The target is the bifunctional adenosylcobalamin biosynthesis protein CobU from Escherichia coli.

Target sequence: MMILVTGGARSGKSRHAEALIGDSSQVLYIATSQILDDEMAARIEHHRQGRPEHWRTVERWQHLDELIHADINPNEVVLLECVTTMVTNLLFDYGGDKDPDEWDYQAMEQAINAEIQSLIAACQRCPAKVVLVTNEVGMGIVPESRLARHFRDIAGRVNQQLAAAANEVWLVVSGIGVKIK

Starting minibinder sequence: QDRDEIEFALLVAFILRKFREAGPKNPTRQFHILVFLKEVFLQMVGPELTEDEKELVRRLDEMIAIVDAARRRQ

Structure prediction before any mutation:
């Protein structure tokens, strides 16, 4: 069962995703952000410790089918947080050291789409509940930079693919979740 | 609630790490990353900014101007 939870940066979507997990004692938490070793990142990671300590955590933003597989215990719940950061990581990985104005965004989106389709297929084979957290994008002013425009468009299309494949879609606004699918 | 802020802060920290990795010897890459950070912030936080968020955008604009001047000298 695949559930997508979306909302703005201050929506309460993470708390809503945790409520959908409930009191499960077996959670695989997939963090799509890198653990950063500088002082700022350490302070941010310390605040992240609000998650239950018995969850097992894996940092990964590609090849997620290796984690989300058919042999997962059906009593386990998978939480992926978040799709927006996954897309950001993939953009910088594929773009490499080139000037972002020189990046081949069409080829990069094709590679990102392949990762997303692999994730969807993995979620469909998985016997556990999979909760994916993402962010709403495209609601603000059209970005001036090429990188930001392509990010907005790619992230938006990724969210559309995930929403189409999900069994449930929740929009969280001001701490209130609305099931829209 | 603070969890949403933490996840957004981690995204910002990742982008800032990419800025630091570019280093002052590559001001063109620094410029594009800072503009991206500003635009991602505005895109995700929305049109109504708190006073603290307005200050952050102002500081980002100052940094962007400095890096822009540096890249133009190359």
């Amino acid at each position: 069962m695949m559930i997508l939870v979306t909302g703005g940066a201050r929506s309460g979507k993470s708390r809503h995703a945790e409520a959908l997990i409930g009191d499960s004692s077996q959670v695989l938490y997939i963090a799509t952000s890198q653990i950063l070793d500088d002082e700022m990142a350490a302070r941010i990671e310390h605040h992240r410790q609000g998650r239950p300590e018995h969850w097992r955590t894996v940092e990964r933003w590609q090849h997620l089918d290796e984690l989300i597989h058919a042999d997962i215990n059906p009593n386990e719940v998978v939480l992926l947080e978040c799709v927006t950061t996954m897309v950001t990581n993939l953009l910088f990985d594929y773009g490499g050291d080139k000037d972002p104005d020189e990046w081949d965004y069409q080829a990069m989106e094709q590679a990102i789409n392949a990762e997303i389709q692999s994730l969807i297929a993995a979620c469909q084979r998985c016997p556990a509940k999979v909760v994916l957290v993402t962010n709403e994008v495209g609601m603000g002013i059209v970005p001036e930079s090429r990188l930001a425009r392509h990010f907005r468009d790619i992230a938006g299309r990724v969210n559309q693919q995930l929403a189409a494949a999900a069994n449930e879609v929740w929009l969280v606004v001001s701490g209130i979740g609305v099931k829209i699918k | 609630q603070d969890r949403d802020e933490i996840e957004f802060a981690l995204l910002v920290a990742f982008i800032l790490r990419k800025f630091r990795e570019a280093g002052p010897k590559n001001p063109t890459r620094q410029f594009h990353i800072l503009v991206f950070l500003k635009e991602v912030f505005l895109q995700m936080v929305g049109p109504e900014l708190t006073e603290d968020e307005k200050e952050l955008v102002r500081r980002l604009d100052e940094m962007i101007a400095i890096v822009d001047a540096a890249r133009r000298r190359q």

None of these binders was made or tested; all structures and binding effects are predictions.

The first variant carries the binder edits Ala9Gly, His32Lys and Glu39Leu. Ala9 rests on target Ile44, His32 hydrogen-bonds to target Asp99, and Glu39 bonds to the backbone of target Glu144. Computed binding holds level, so the start remains the running best. Lys32 forms salt bridges with target Asp99 and Asp101, but lost packing at position 9 and the lost bond at 39 may offset them.

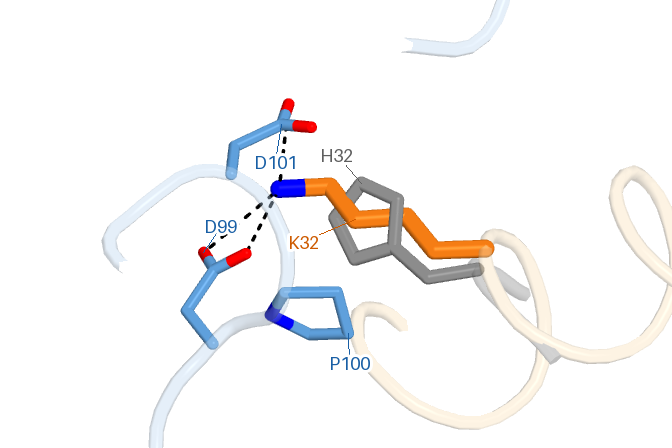
Binder His32Lys beside target Asp99, Pro100 and Asp101, with the old side chain gray, the new one orange and target residues blue. Each close-up shows one of several predicted models, with close polar atoms joined by dashes; the text follows the consensus of the predictions, so the two can differ.

Next come Ala9Val, Ala13Phe and His32Asn. Both alanines sit in the first helix near target Ile44, and His32 meets target Asp99 and Pro100. The set is predicted to impair binding. Asn32 bonds to target Asp99 and Asp101, while Val9 and Phe13 lean on target Met40. Their bulk may nudge the helix, since binder Asp4 loses target Gly12.

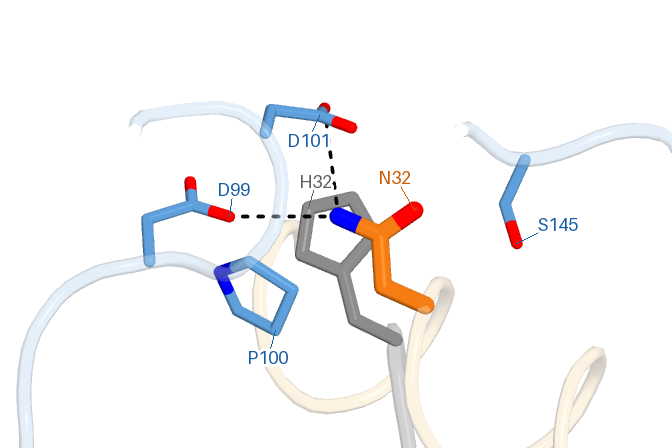
Binder His32Asn near target Asp99, Pro100 and Asp101.

Asp4Ser, Arg20Glu and Lys25Arg alter three charged residues. Asp4 bonds to the target backbone from Ser11 to Ser14, Arg20 pairs with target Asp38, and Lys25 has no lasting partner. Computed binding goes down. Ser4 holds only target Lys13 and Ser14, and neither Glu20 nor Arg25 engages. A loop lined with backbone NH groups probably prefers a carboxylate, though the broken salt bridge may also count.

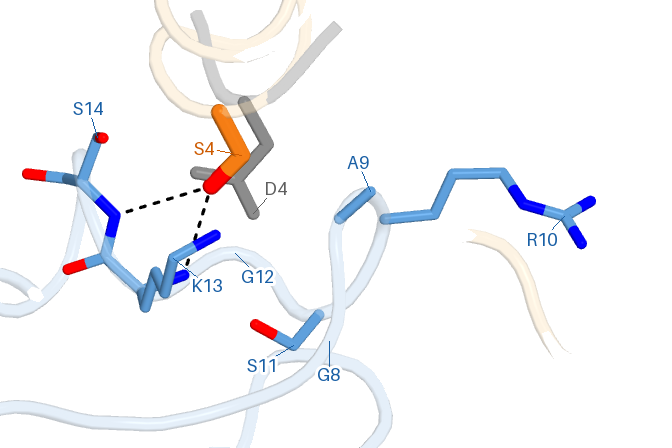
Binder Asp4Ser against target Gly8 through Ser14.

Another variant combines Ile6Glu, where isoleucine lies against target Arg48, with His32Lys beside target Asp99. Together they are predicted to impair binding. Lys32 makes its salt bridges again, and Glu6 pairs with target Arg51 but sits close to target Glu45. That repulsion, with binder Phe8 and Leu10 losing their packing, may outweigh the new pairs.

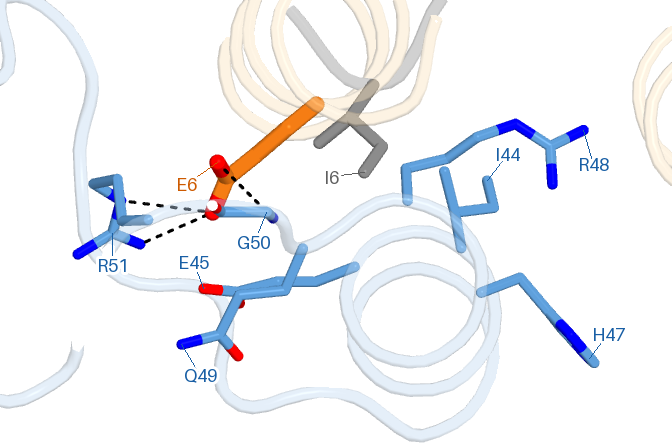
Binder Ile6Glu among target Glu45, Arg48 and Arg51.

Phe14Arg, Lys18Glu and Glu39Gly span two helices. Phe14 nestles against target Gln34, Thr88, Asn89 and Phe92, Lys18 also touches Phe92, and Glu39 meets target Pro143, Glu144 and Ala148. Here computed binding falls. Arg14 bonds to target Asn89 but covers less of the patch, Glu18 stays on Phe92, and Gly39 lets go. Thinner packing is a plausible cause, as is glycine's tendency to loosen helices.

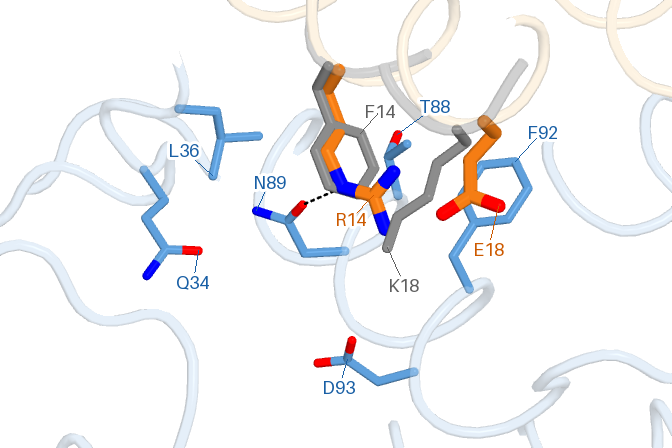
Binder Phe14Arg and Lys18Glu with target Gln34, Asn89 and Phe92.

In the variant with Ile15Tyr, Glu39Leu and Met44Ile, the old residues respectively graze target Thr88, bond to target Glu144's backbone and lie on target Thr84 and Asn135. Computed binding drops sharply. Tyr15 bonds to target Thr88 and Asn89, and Leu39 and Ile44 both find packing, but the binder shifts and its Asp4 loses bonds to target Gly12 and Lys13. The large tyrosine or the branched isoleucine may lever it out of place.

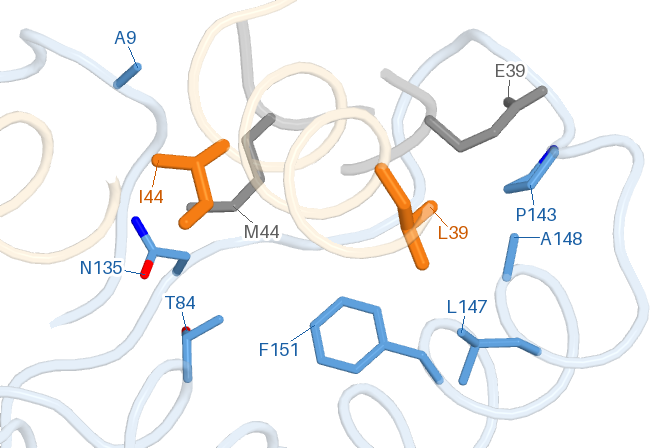
Binder Glu39Leu and Met44Ile with target Thr84, Asn135, Ala148 and Phe151.

His32Lys is then paired with Glu48Asp. The histidine contacts target Asp99 and Pro100, while Glu48, in a binder loop, only brushes target Arg10. The pair is predicted to improve binding and becomes the running best. Lys32 bridges to target Asp99 and Asp101, and the backbone of Asp48 bonds to target Arg10. Lysine suits that acidic loop, but earlier variants containing it showed no net gain, so it cannot take the credit alone.

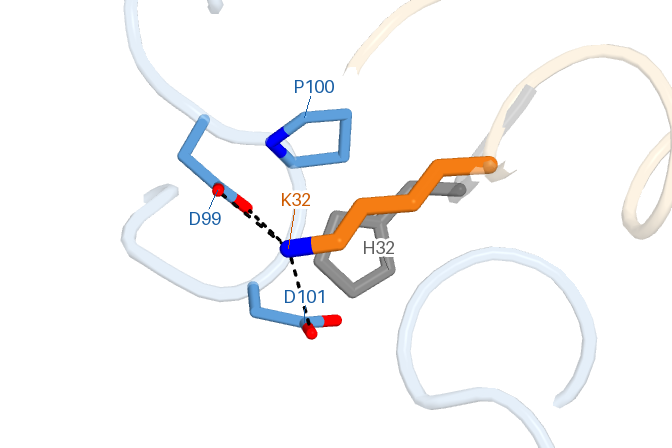
Binder His32Lys facing target Asp99, Pro100 and Asp101.

On that background, Glu5His, Ile15Ala and Val35His replace residues that only skim target Arg43, Thr88 and Ser145, respectively. Computed binding goes up, and all three are carried forward. His5 grazes target Arg10 and the other two have no stable partner, so their contacts do not explain the gain. It may come from a shift in pose, which pairs binder Asp4 with target Lys13.

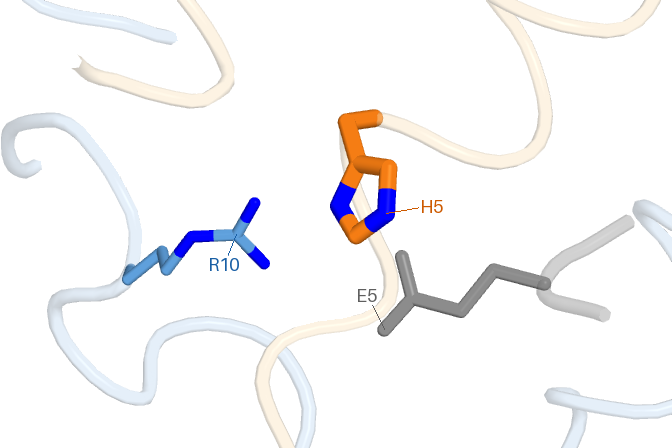
Binder Glu5His near target Arg10, with the old binder laid onto the new pose.

His5Glu, Phe14Arg and Glu39Leu follow. His5 is near target Arg10, Phe14 now lies on target Gln34 and Leu36, and Glu39 bonds to target Glu144's backbone. This variant is predicted to improve binding and takes over as the running best. Glu5 makes a salt bridge and a backbone bond with target Arg10, Arg14 keeps the packing and adds a bond to Gln34, and Leu39 makes only glancing contact. Binder Asp2 also gains target Lys13. Arginine may fit better this time because position 14 had already left target Thr88 and Phe92, leaving less packing to lose.

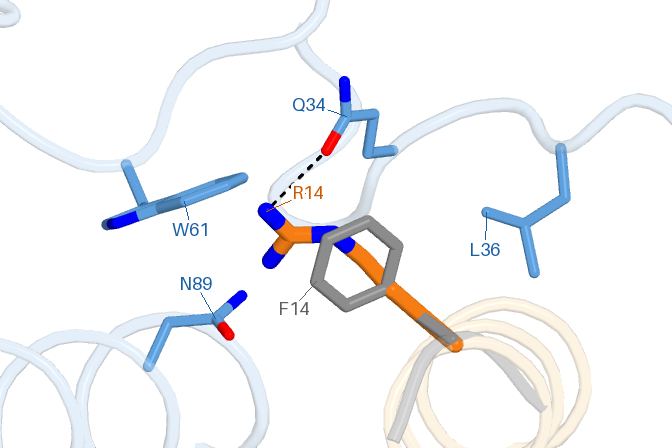
Binder Phe14Arg beside target Gln34 and Leu36.

Asp2Asn, Lys32His and Asp52Asn each remove a charge. Asp2 now grips the target backbone from Ser11 to Ser14 and pairs with Lys13, Lys32 pairs with target Asp99 and Asp101, and Asp52 with target Arg43. Predicted binding is about the same, and the running best stands. Those salt bridges vanish, but both asparagines hydrogen-bond at their sites and His32 stays on target Pro100. New bonds, including one from binder Arg3 to target Glu81, may compensate.

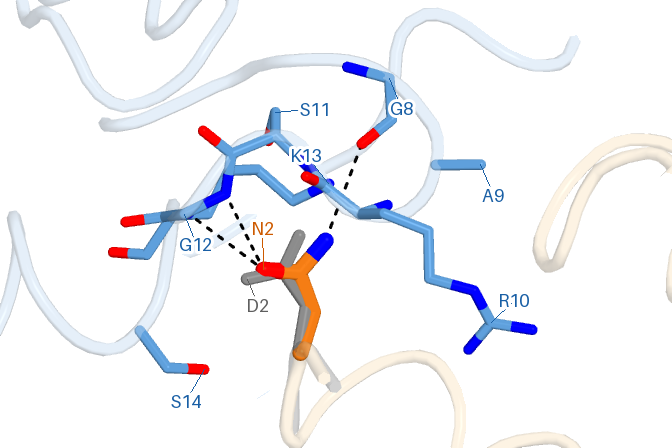
Binder Asp2Asn against target Gly8 through Ser14.

The next edits are Leu11His, Leu37Val and Leu39Glu. Leu11 sits on target Thr85, Thr88 and Asn89, Leu37 on target Phe92, and Leu39 loosely by target Ala148. Computed binding goes down steeply, although His11 bonds to target Thr88 and Asn89, Val37 still reaches Phe92, and Glu39 bonds to target Glu144 and Ser145. Burying a polar ring and shortening a nearby leucine probably cost more than those bonds return.

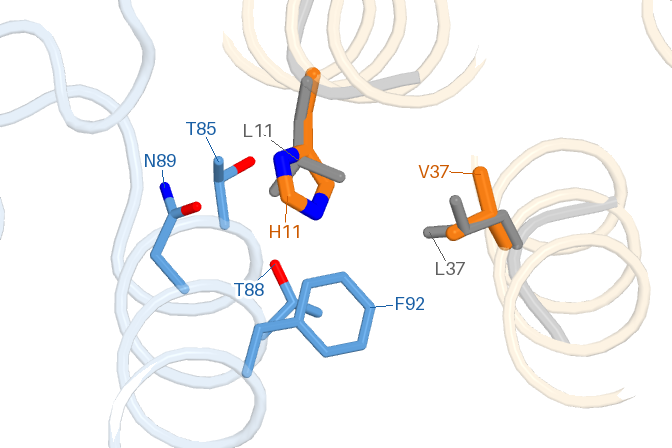
Binder Leu11His and Leu37Val with target Thr85, Thr88, Asn89 and Phe92.

Asp4Tyr and Ile6Asn change the start of the first helix, where Asp4 pairs with target Lys13 and bonds to target Asn135, and Ile6 touches target His47. They are predicted to impair binding. Tyr4 lies among target Glu18, Tyr29 and Trp55 instead, and Asn6 bonds to target Arg48. Fitting the ring may displace the binder's N-terminus, as Asp2 loses its bonds to target Ser11 and Gly12.

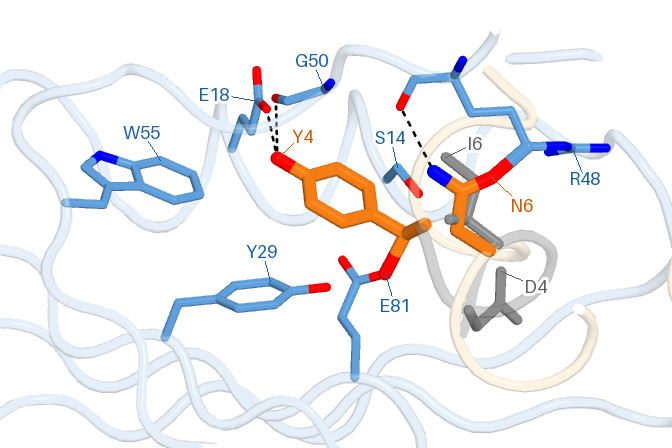
Binder Asp4Tyr and Ile6Asn near target Glu18, Tyr29 and Arg48, with the old binder laid onto the new pose.

Arg14Lys, Arg17Ala and Leu39Gln come together. Arg14 contacts target Gln34 and Leu36, Arg17 lies along target Leu36 and Asp38, and Leu39 skims target Val142. Computed binding scarcely moves, and the edits are not kept. Lys14 preserves the bond to Gln34, Ala17 still touches Asp38, and Gln39 bonds to Val142's backbone, which suggests these positions have some latitude.

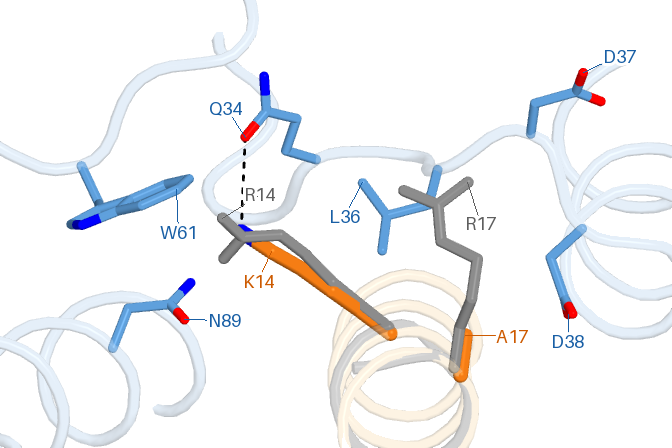
Binder Arg14Lys and Arg17Ala beside target Gln34, Leu36 and Asp38.

Arg3Met replaces the salt-bridge partner of target Glu18, while Ala13Leu enlarges a residue that hardly reaches target Met40 and Ile44. No real change in binding is predicted, so the running best stays. Met3 keeps much of the arginine's packing, and Leu13 settles on target Met40, Ala41 and Ile44. The added nonpolar contact may balance the lost charge pair.

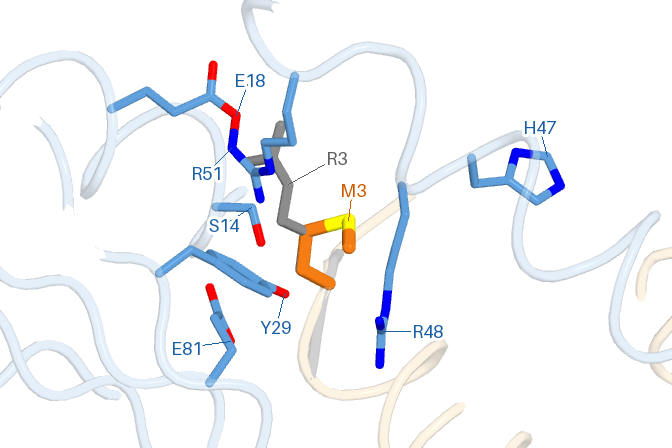
Binder Arg3Met among target Ser14, Glu18, Arg51 and Glu81.

Asp4Ser returns with Ala15Ile and Asn26Gln. Asp4 lies between target Lys13 and Glu81, Ala15 is free, and Asn26 bonds to target Asp97's backbone. Computed binding is essentially unchanged, and nothing is carried forward. Ser4 gives up both the attraction to Lys13 and the repulsion from Glu81, Ile15 reaches target Phe92, and Gln26 keeps its bond. Serine is probably tolerated now because binder Asp2 has taken over the target loop that Asp4 once held.

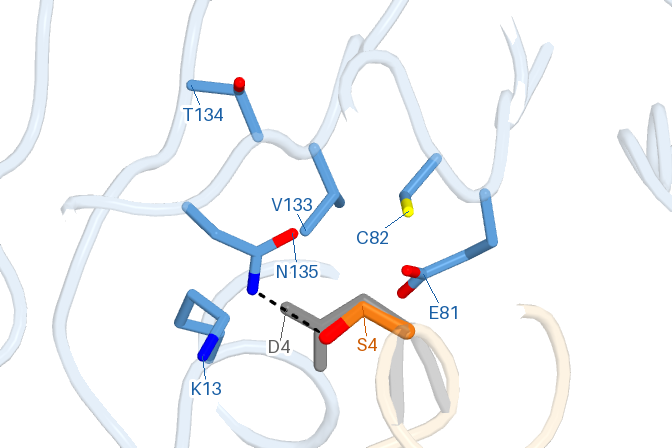
Binder Asp4Ser with target Lys13, Glu81, Cys82 and Asn135.

Another variant joins Ala9Gly, Lys32His and Met63Phe. Ala9 touches target Ile44, Lys32 holds target Asp99 and Asp101, and Met63 in the third helix has no regular target contact. The combination is predicted to impair binding severely, and the binder can no longer be placed reliably. The first two edits each appeared in a neutral variant, so Phe63 may disturb the fold, or the losses may compound; there are no contacts to settle it.

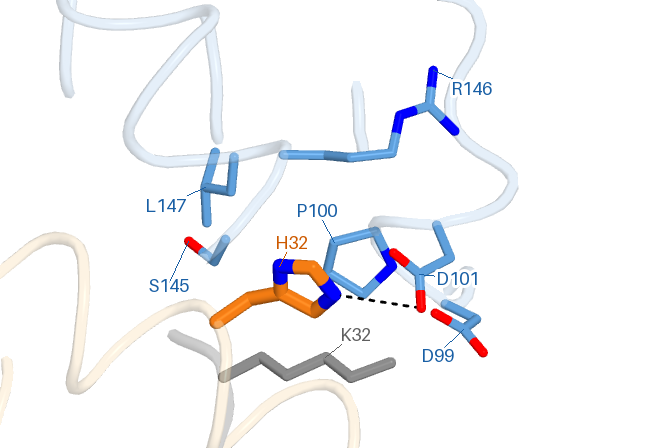
Binder Lys32His with target Asp99, Pro100 and Asp101.

Gln43His and Leu56Lys replace a glutamine bonded to target Gly140's backbone and a leucine resting on target Met40 and Ile44. Computed binding goes down by a wide margin, with no trustworthy pose to inspect. A charge on that nonpolar patch is a likely cost, and histidine may miss the glutamine's bond, but the two cannot be separated.

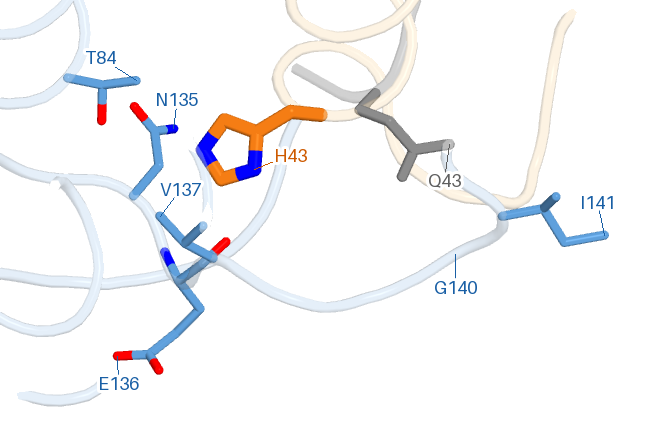
Binder Gln43His near target Val137, Gly140 and Ile141.

The best design overall is the variant that added His5Glu, Phe14Arg and Glu39Leu, and its predicted binding is far better than the start's. With position 5 back to glutamate, its net edits are Phe14Arg, Ile15Ala, His32Lys, Val35His, Glu39Leu and Glu48Asp.

Its sequence: QDRDEIEFALLVARALRKFREAGPKNPTRQFKILHFLKLVFLQMVGPDLTEDEKELVRRLDEMIAIVDAARRRQ

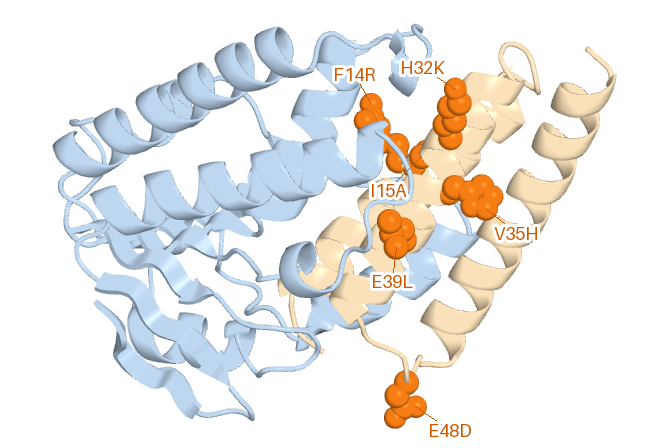
The whole final complex, with the target pale blue, the binder pale orange and side chains that differ from the start as orange spheres.

The predictions favor a binder with nonpolar contacts on all three helices: Phe8 and Leu11 on target Thr85 and Thr88; Ile33, Phe36, Leu37 and Val40 around target Phe92 and Phe151; Met44 on target Thr84; and Ala9, Leu10 and Leu56 on target Ile44. They also favor an aspartate or asparagine, here at binder position 2, accepting hydrogen bonds from the target backbone around Gly12 and Lys13. Around these, binder Glu5 and Glu53 pair with target Arg10, binder Lys32 with target Asp99 and Asp101, and binder Gln43 bonds to target Gly140. Position 14 accepts arginine or lysine facing target Gln34, and some salt bridges, including Lys32's, appear dispensable.

The changes to avoid are polar or charged residues at binder positions 11 and 56, and aromatic bulk at 4, 13 or 15, which each time accompanied a looser hold on target Gly12. Every one of these came with other edits, so the warnings are inferences. Extra hydrogen bonds alone are a poor guide to computed binding, and an edit deserves a second look once the pose has moved.